# A minibinder on a ricin B lectin domain

The binder covers a patch of strands and loops on a ricin B lectin domain-containing protein from Trinickia, where hydrophobic side chains lie among charged ones.

Target sequence: MDFETIYLMTENGRFVCTDQFGDLTIKNDRADASCRQRAGWGAGESTVVLYNPAADRFWAVAPDPATPHVDGLVTAQKNEWTTFNYEFADADRTSMTLRTVNGDYVSRIDIGRPQAYLAASATNAGEASRFRVIRFADDAA

Starting binder, 63 residues: MTEKERKADAILQIALKNPKKYPLGSFRFALMVVKEAAKLGITPNDVYDYVERKLGIELFPEN

Predicted structure:
Amino acid sequence: MDFETIYLMTENGRFVCTDQFGDLTIKNDRADASCRQRAGWGAGESTVVLYNPAADRFWAVAPDPATPHVDGLVTAQKNEWTTFNYEFADADRTSMTLRTVNGDYVSRIDIGRPQAYLAASATNAGEASRFRVIRFADDAA
Amino acid sequence: MTEKERKADAILQIALKNPKKYPLGSFRFALMVVKEAAKLGITPNDVYDYVERKLGIELFPEN
């Protein structure tokens, strides 16, 4: 499994980052250290494990009893991780979706403010968040 | 206190009774607010504005 430092950017130009609570948020319009993800791409199975070094936590499914229809929340958590299935919408690999083993897509949860959160809540690809994968090495120059 | 403010305060009290589950400004707090505000016929922002005003805090700082 090869690990790669990336940023994940949504269509509205905001980055997936962690906050002081360890939640995965979409609020920053410029990438900072909290937005750096380490992607462990699986060989031959279209899988990925995601780790956030600033939080020292992996992305994981975290069920919330208060929202049982949302089968788990995608958060950065230490010593726990979810292996996601990834899928690119195009041959140039610039628009990625993520799905849990249960088939739920990572999607945006709006809260009534410009900030949003991610959860494993969408049952079809049409509702899934689309991520642009930006390689850190290309950005670090 | 307006009826909107009374409803927002009731939602704030849910978080204050269980602060480890609902840290103010966290995802779990925000999800609870979205859900409870809908039940009471107010918006999540009605609750956030009330809480920020009442407690003198910023719930979701941009940076």

The binder's helix 2 lies against the target's Asp23, Leu73, Ile109, Ile111 and Tyr117, while helix 3 meets Ile111 and Arg113. Three-letter names refer to target residues unless marked as the binder's, and all replacements are in the binder. Every structure and binding outcome here is computed, not measured. Each mutant is built on and compared with the template, the best design so far.

## Around the target's Ile111 and Arg113

The first mutant changes asparagine 45 to glutamate and phenylalanine 60 to glutamine. The asparagine hydrogen bonds to Arg113, and the phenylalanine rests against Ile111, Arg113 and Gln115. The predicted verdict is a greatly impaired binder. No reliable bound arrangement emerges. Losing the aromatic cover over Ile111 may matter, but the replacements cannot be judged separately.

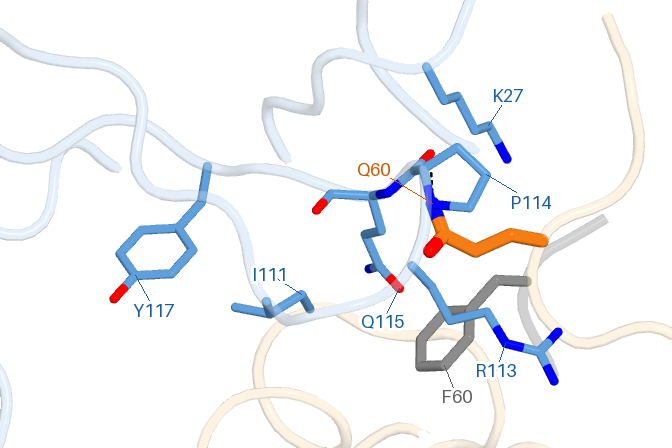
Phenylalanine 60 to glutamine near Ile111, Arg113 and Gln115, with the old side chain gray, the new one orange and target residues blue. Dashes in these pictures mark polar contacts in a single prediction; the text counts only contacts that most of the models share.

The next changes alanine 30 to isoleucine and glutamate 62 to tryptophan. The alanine touches Ile111, and the glutamate pairs with Arg14. The binder carrying both falls far below the template in predicted binding. Its placement is uncertain, and one possibility is that a branched side chain crowds the space alanine fills.

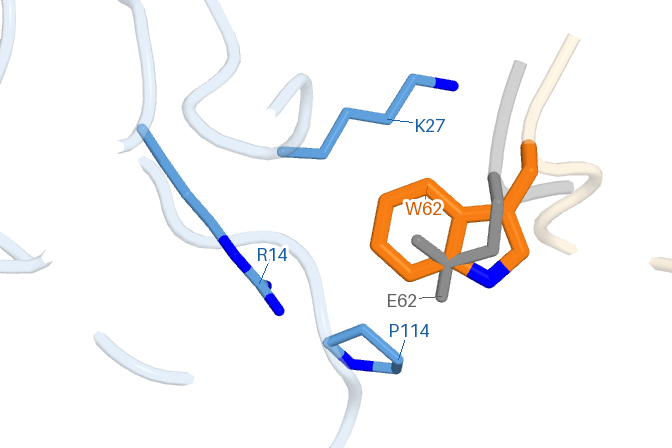
Glutamate 62 to tryptophan beside Arg14, Lys27 and Pro114.

Another mutant combines alanine 30 to phenylalanine, again facing Ile111, with glutamate 58 to leucine, at a loop position without steady target contact. With these included, the binder is expected to underperform the template by a wide margin. It too lacks a dependable docked structure. Both enlargements of position 30 accompany large losses, suggesting limited room, although neither is tested alone.

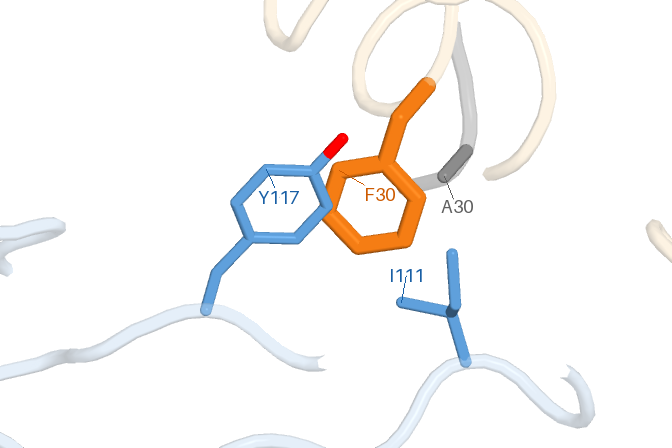
Alanine 30 to phenylalanine beside Ile111 and Tyr117.

Next come tyrosine 48 to tryptophan and glutamate 62 to valine. The tyrosine lies against Ile111 and Arg113 and hydrogen bonds to the Ile111 backbone, while the glutamate pairs with Arg14. This binder is modelled to grip the target better and becomes the template. Tryptophan keeps the tyrosine's contacts, valine trades the salt bridge for packing on Pro114, and the binder's Ala30 reaches Tyr117. Either replacement could supply the gain, but the Arg14 bridge appears dispensable.

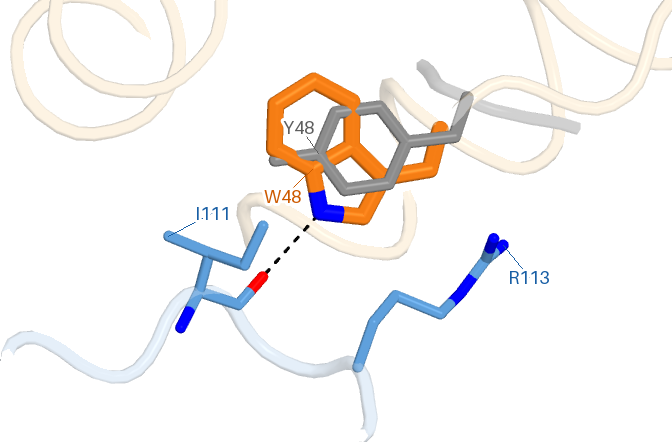
Tyrosine 48 to tryptophan beside Ile111 and Arg113.

## The binder's loops and helix faces

Lysine 21 to histidine is paired with serine 26 to tyrosine. The lysine has no steady partner, and the serine touches the target's Phe21. The computed verdict is an impaired binder. Histidine reaches Ala66 and tyrosine hydrogen bonds to Asp23, but the binder's Pro23 leaves Phe21 and its Phe27 loses a backbone hydrogen bond to Asp23. The larger side chain at 26 may unseat this loop.

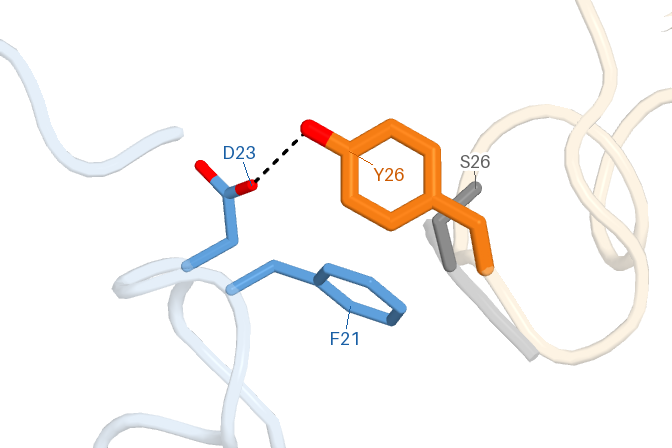
Serine 26 to tyrosine beside the target's Phe21 and Asp23.

The following mutant changes leucine 31 to valine and aspartate 49 to tryptophan. The leucine contacts Leu73 and Ile109, and the aspartate forms a salt bridge with Arg113. This design trails the template in predicted binding. Valine touches Thr67 instead, and tryptophan only grazes Arg113. Reduced hydrophobic reach and the missing charge pair are both plausible costs.

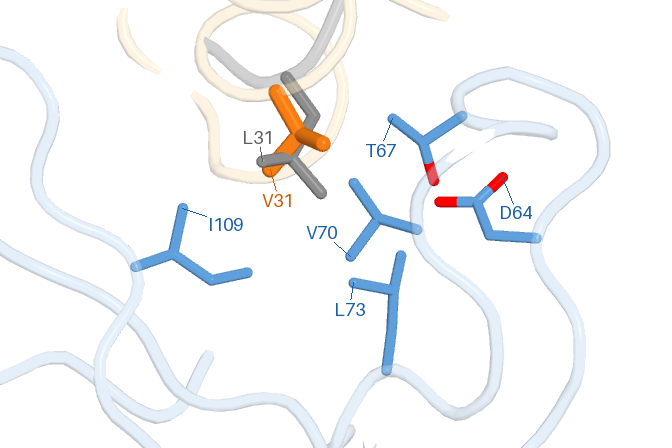
Leucine 31 to valine among Thr67, Val70, Leu73 and Ile109.

Leucine 24 to valine, at a position skimming Phe21, accompanies tryptophan 48 to phenylalanine, at the hydrogen bond to the Ile111 backbone. With both present, the binder is expected to underperform the template. Valine still skims Phe21. Phenylalanine preserves the packing on Ile111 and Arg113 but has no side-chain hydrogen bond donor, which probably contributes to the loss.

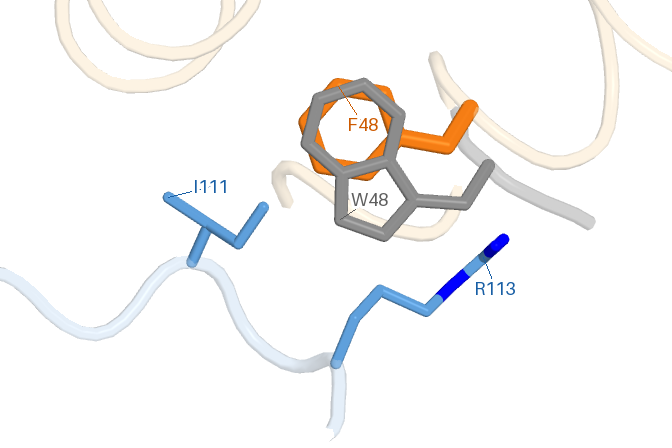
Tryptophan 48 to phenylalanine beside Ile111 and Arg113.

Serine 26 to lysine and aspartate 49 to glutamate alter the contact with Phe21 and the salt bridge to Arg113, respectively. The modelled grip on the target is far worse. The binder shifts, and glutamate hardly reaches Arg113 despite retaining the charge. As with tyrosine at 26, the binder's Pro23 leaves Phe21 and its Phe27 loses the hydrogen bond to Asp23. Small size at 26 and exact reach at 49 may both matter.

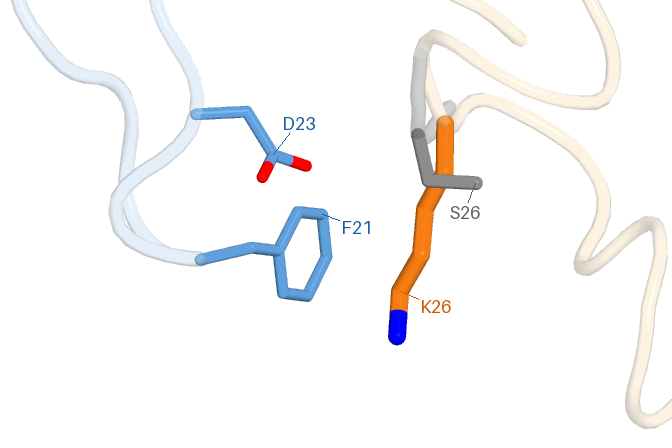
Serine 26 to lysine beside the target's Phe21 and Asp23.

Tyrosine 22 to alanine comes with asparagine 63 to tyrosine. The original tyrosine has no steady target contact, and the terminal asparagine brushes Asn28 and Asp29. The prediction is an impaired binder. Alanine finds no partner, and the new tyrosine only brushes Lys27, Asn28 and Asp29. These contacts do not explain the decline.

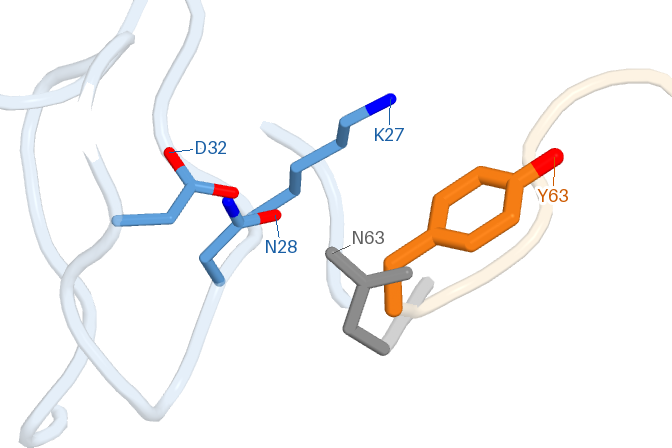
Asparagine 63 to tyrosine near the target's Lys27, Asn28 and Asp32.

The next mutant carries lysine 35 to leucine and tryptophan 48 to glutamine. The lysine lightly touches Ala66, Thr67 and Pro68, while the tryptophan covers Ile111 and Arg113. It underperforms the template in computed binding. Leucine settles against Ala66. Glutamine keeps the hydrogen bond to the Ile111 backbone and adds one to Arg113, but no longer packs against Ile111. Together with the phenylalanine mutant, this suggests that position 48 needs both a ring and a donor.

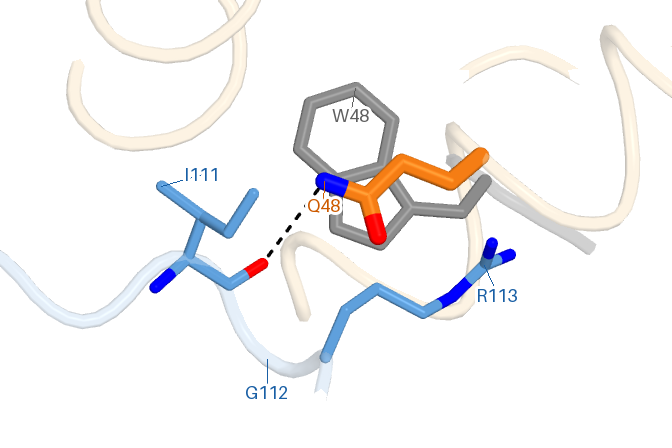
Tryptophan 48 to glutamine beside Ile111, Gly112 and Arg113.

In helix 3, proline 44 to serine joins asparagine 45 to lysine. The proline grazes Ile111, and the asparagine hydrogen bonds to Arg113. With this pair, the binder is expected to fall short of the template. Serine gains a hydrogen bond to the Ile111 backbone, but lysine makes only glancing contact with Gly112 and Arg113. Losing the asparagine's bond, as well as any rigidity the proline supplies, may outweigh that gain.

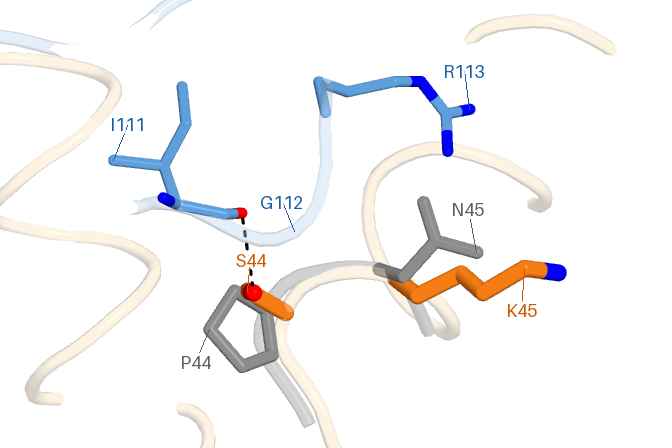
Proline 44 to serine and asparagine 45 to lysine beside Ile111, Gly112 and Arg113.

## Helix 2 and the target's Asp23

Phenylalanine 27 to isoleucine is combined with lysine 35 to asparagine. The phenylalanine lies against Asp23, Leu73, Ile109 and Tyr117, and its backbone hydrogen bonds to Asp23. The lysine skims Ala66 through Pro68. The predicted grip is about the same, so the template stays. Isoleucine keeps the old contacts except Ile109, and asparagine touches Pro68. An aromatic ring seems unnecessary at 27.

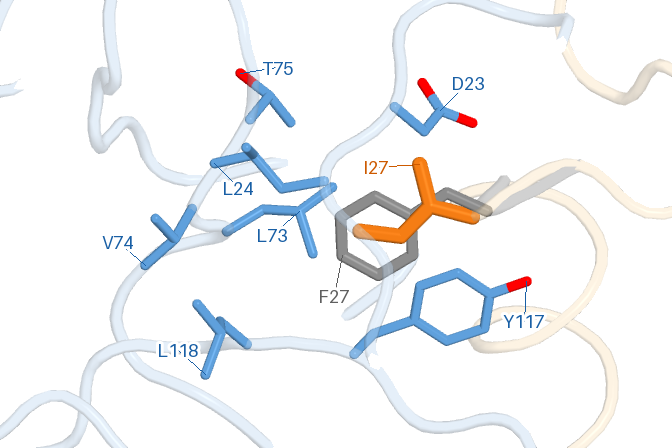
Phenylalanine 27 to isoleucine among Asp23, Leu73 and Tyr117.

Another mutant changes phenylalanine 27 to arginine, at that same site, and arginine 28 to isoleucine, where the old side chain grazes Pro65. The computed verdict is an improved binder, which becomes the template. The new arginine packs against Leu73 and Tyr117 and forms salt bridges with Asp23 and Asp64. Isoleucine touches Ala66, and the backbone of the binder's Leu31 hydrogen bonds to His69. Arginine plausibly suits this mixed site because its hydrocarbon stem packs while its charged tip reaches the acids.

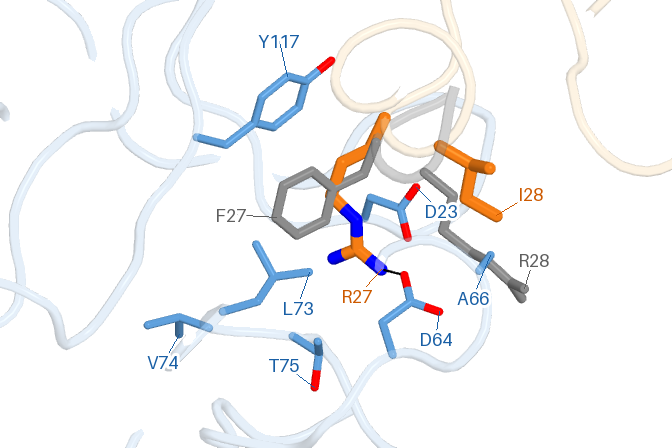
Phenylalanine 27 to arginine and arginine 28 to isoleucine near Asp23, Asp64, Ala66 and Tyr117.

Next, isoleucine 28 to arginine restores the original residue at the Ala66 contact, while lysine 39 to glutamate changes a position without a steady partner. This mutant outperforms the template in predicted binding and replaces it. The binder's Arg28 keeps the Ala66 contact and now also bridges to Asp23 and Asp64, and its Leu31 exchanges Leu73 for Tyr117. Added charge pairing is the likeliest explanation, although glutamate 39 could help indirectly.

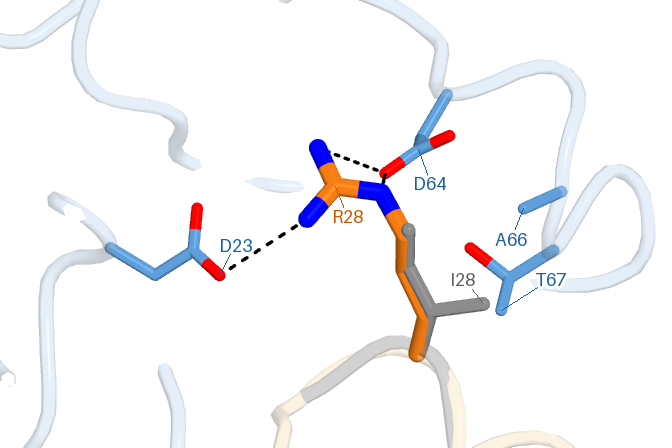
Isoleucine 28 to arginine beside Asp23, Asp64 and Ala66.

Arginine 27 to leucine and tryptophan 48 to tyrosine alter the bridges to Asp23 and Asp64 and the ring over Ile111. With both included, the binder is expected to underperform the template. Leucine still packs against Asp23, Leu73 and Tyr117 and gains a backbone hydrogen bond to Tyr117, but cannot form salt bridges. Tyrosine keeps the tryptophan's contacts, so the lost charge is the more likely cause.

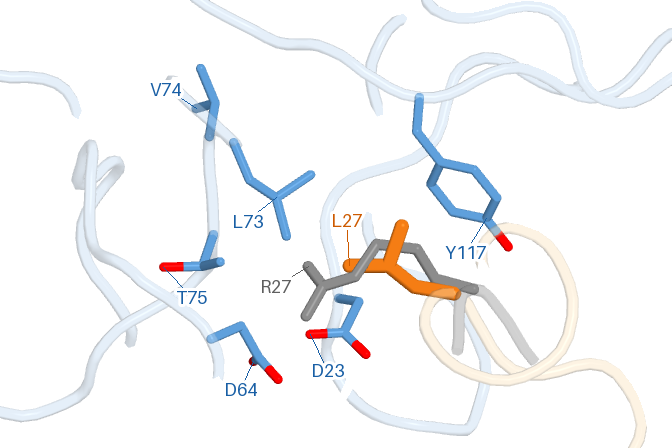
Arginine 27 to leucine among Asp23, Asp64, Leu73 and Tyr117.

## The central contacts and the binder's tail

Tryptophan 48 to tyrosine, over Ile111 and Arg113, now accompanies valine 51 to isoleucine, which has no steady target contact. The modelled grip is about the same, and the template is retained. Tyrosine preserves the packing and hydrogen bond, and isoleucine stays off the interface. Either donor-bearing ring seems adequate, which further implicates leucine 27 in the preceding loss.

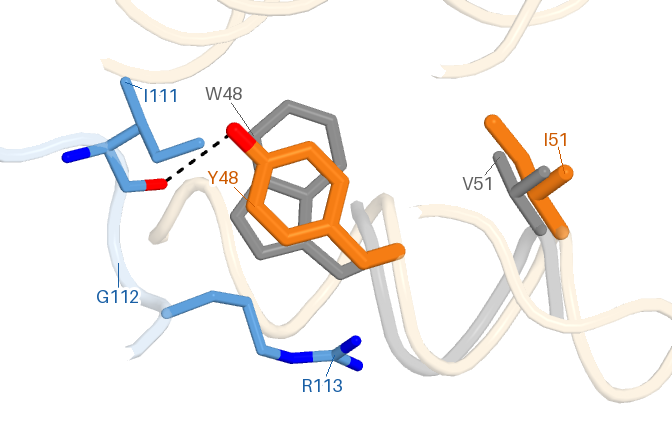
Tryptophan 48 to tyrosine and valine 51 to isoleucine, with Ile111, Gly112 and Arg113.

Leucine 31 to methionine is paired with proline 61 to alanine. The leucine contacts Thr67, Val70, Ile109 and Tyr117, while the proline brushes Lys27 and Gln115. The predicted verdict is an impaired binder. Methionine retains the leucine's contacts, and the alanine backbone hydrogen bonds to Lys27. The contacts offer no explanation, though both replacements may add costly flexibility.

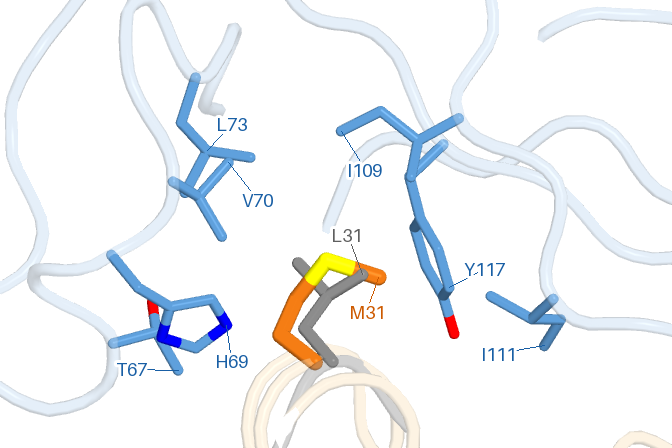
Leucine 31 to methionine among Thr67, Val70, Ile109 and Tyr117.

Phenylalanine 60 to tyrosine comes with asparagine 63 to glutamine. The phenylalanine rests on Ile111 and Gln115, and the asparagine skims the target's loop around Asp29. This mutant roughly matches the template in computed binding and is not carried forward. Tyrosine keeps the packing and adds Arg113, and backbone hydrogen bonds form from position 60 to Arg113 and from 63 to Arg14. Extra bonds in this tail apparently bring little net benefit.

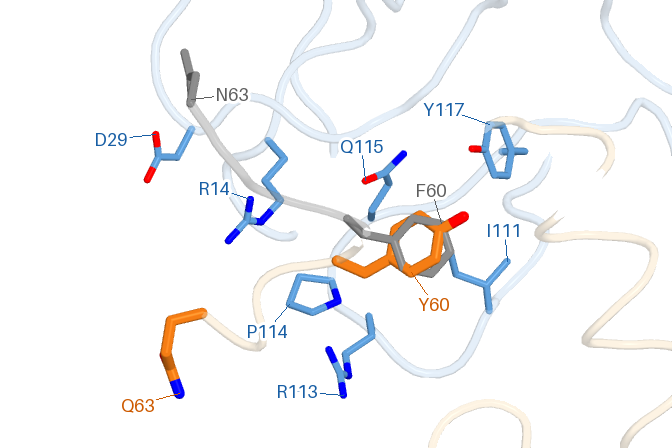
Phenylalanine 60 to tyrosine and asparagine 63 to glutamine near Arg14, Ile111, Arg113 and Gln115.

## The interface as a whole

The best design carries phenylalanine 27 to arginine, lysine 39 to glutamate, tyrosine 48 to tryptophan and glutamate 62 to valine. It is predicted to bind far better than the starting design, with a confidently modelled interface.

Final binder: MTEKERKADAILQIALKNPKKYPLGSRRFALMVVKEAAELGITPNDVWDYVERKLGIELFPVN

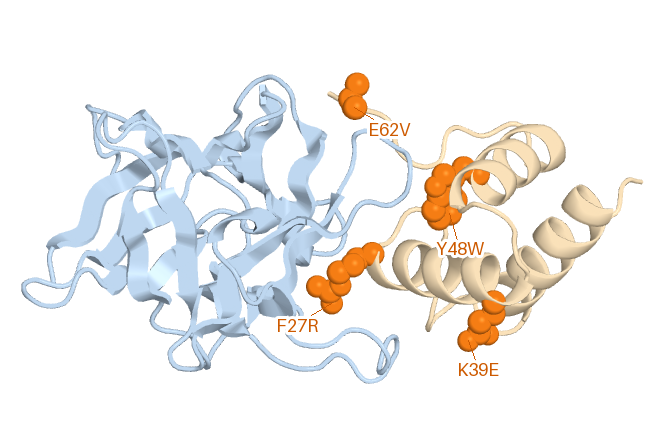
The final complex, with the target pale blue, the binder pale orange and the side chains that differ from the start as orange spheres.

The predictions favor arginines at binder positions 27 and 28, facing Asp23 and Asp64. Beside them, they favor small residues at 26 and 30 and leucine at 31, with the binder's Val34 and an aromatic ring at 60 helping to cover Ile111. Position 48 is best served by tryptophan or tyrosine, which combine packing with a hydrogen bond to the Ile111 backbone. Arg113 is held by the binder's Asn45, Asp49 and Glu52.

Since the replacements come in pairs, these preferences remain inferences. The models argue against adding bulk at 26 or 30, removing the charge at 27, giving up either the ring or the donor at 48, and disturbing the partners of Arg113, even by lengthening aspartate 49 to glutamate.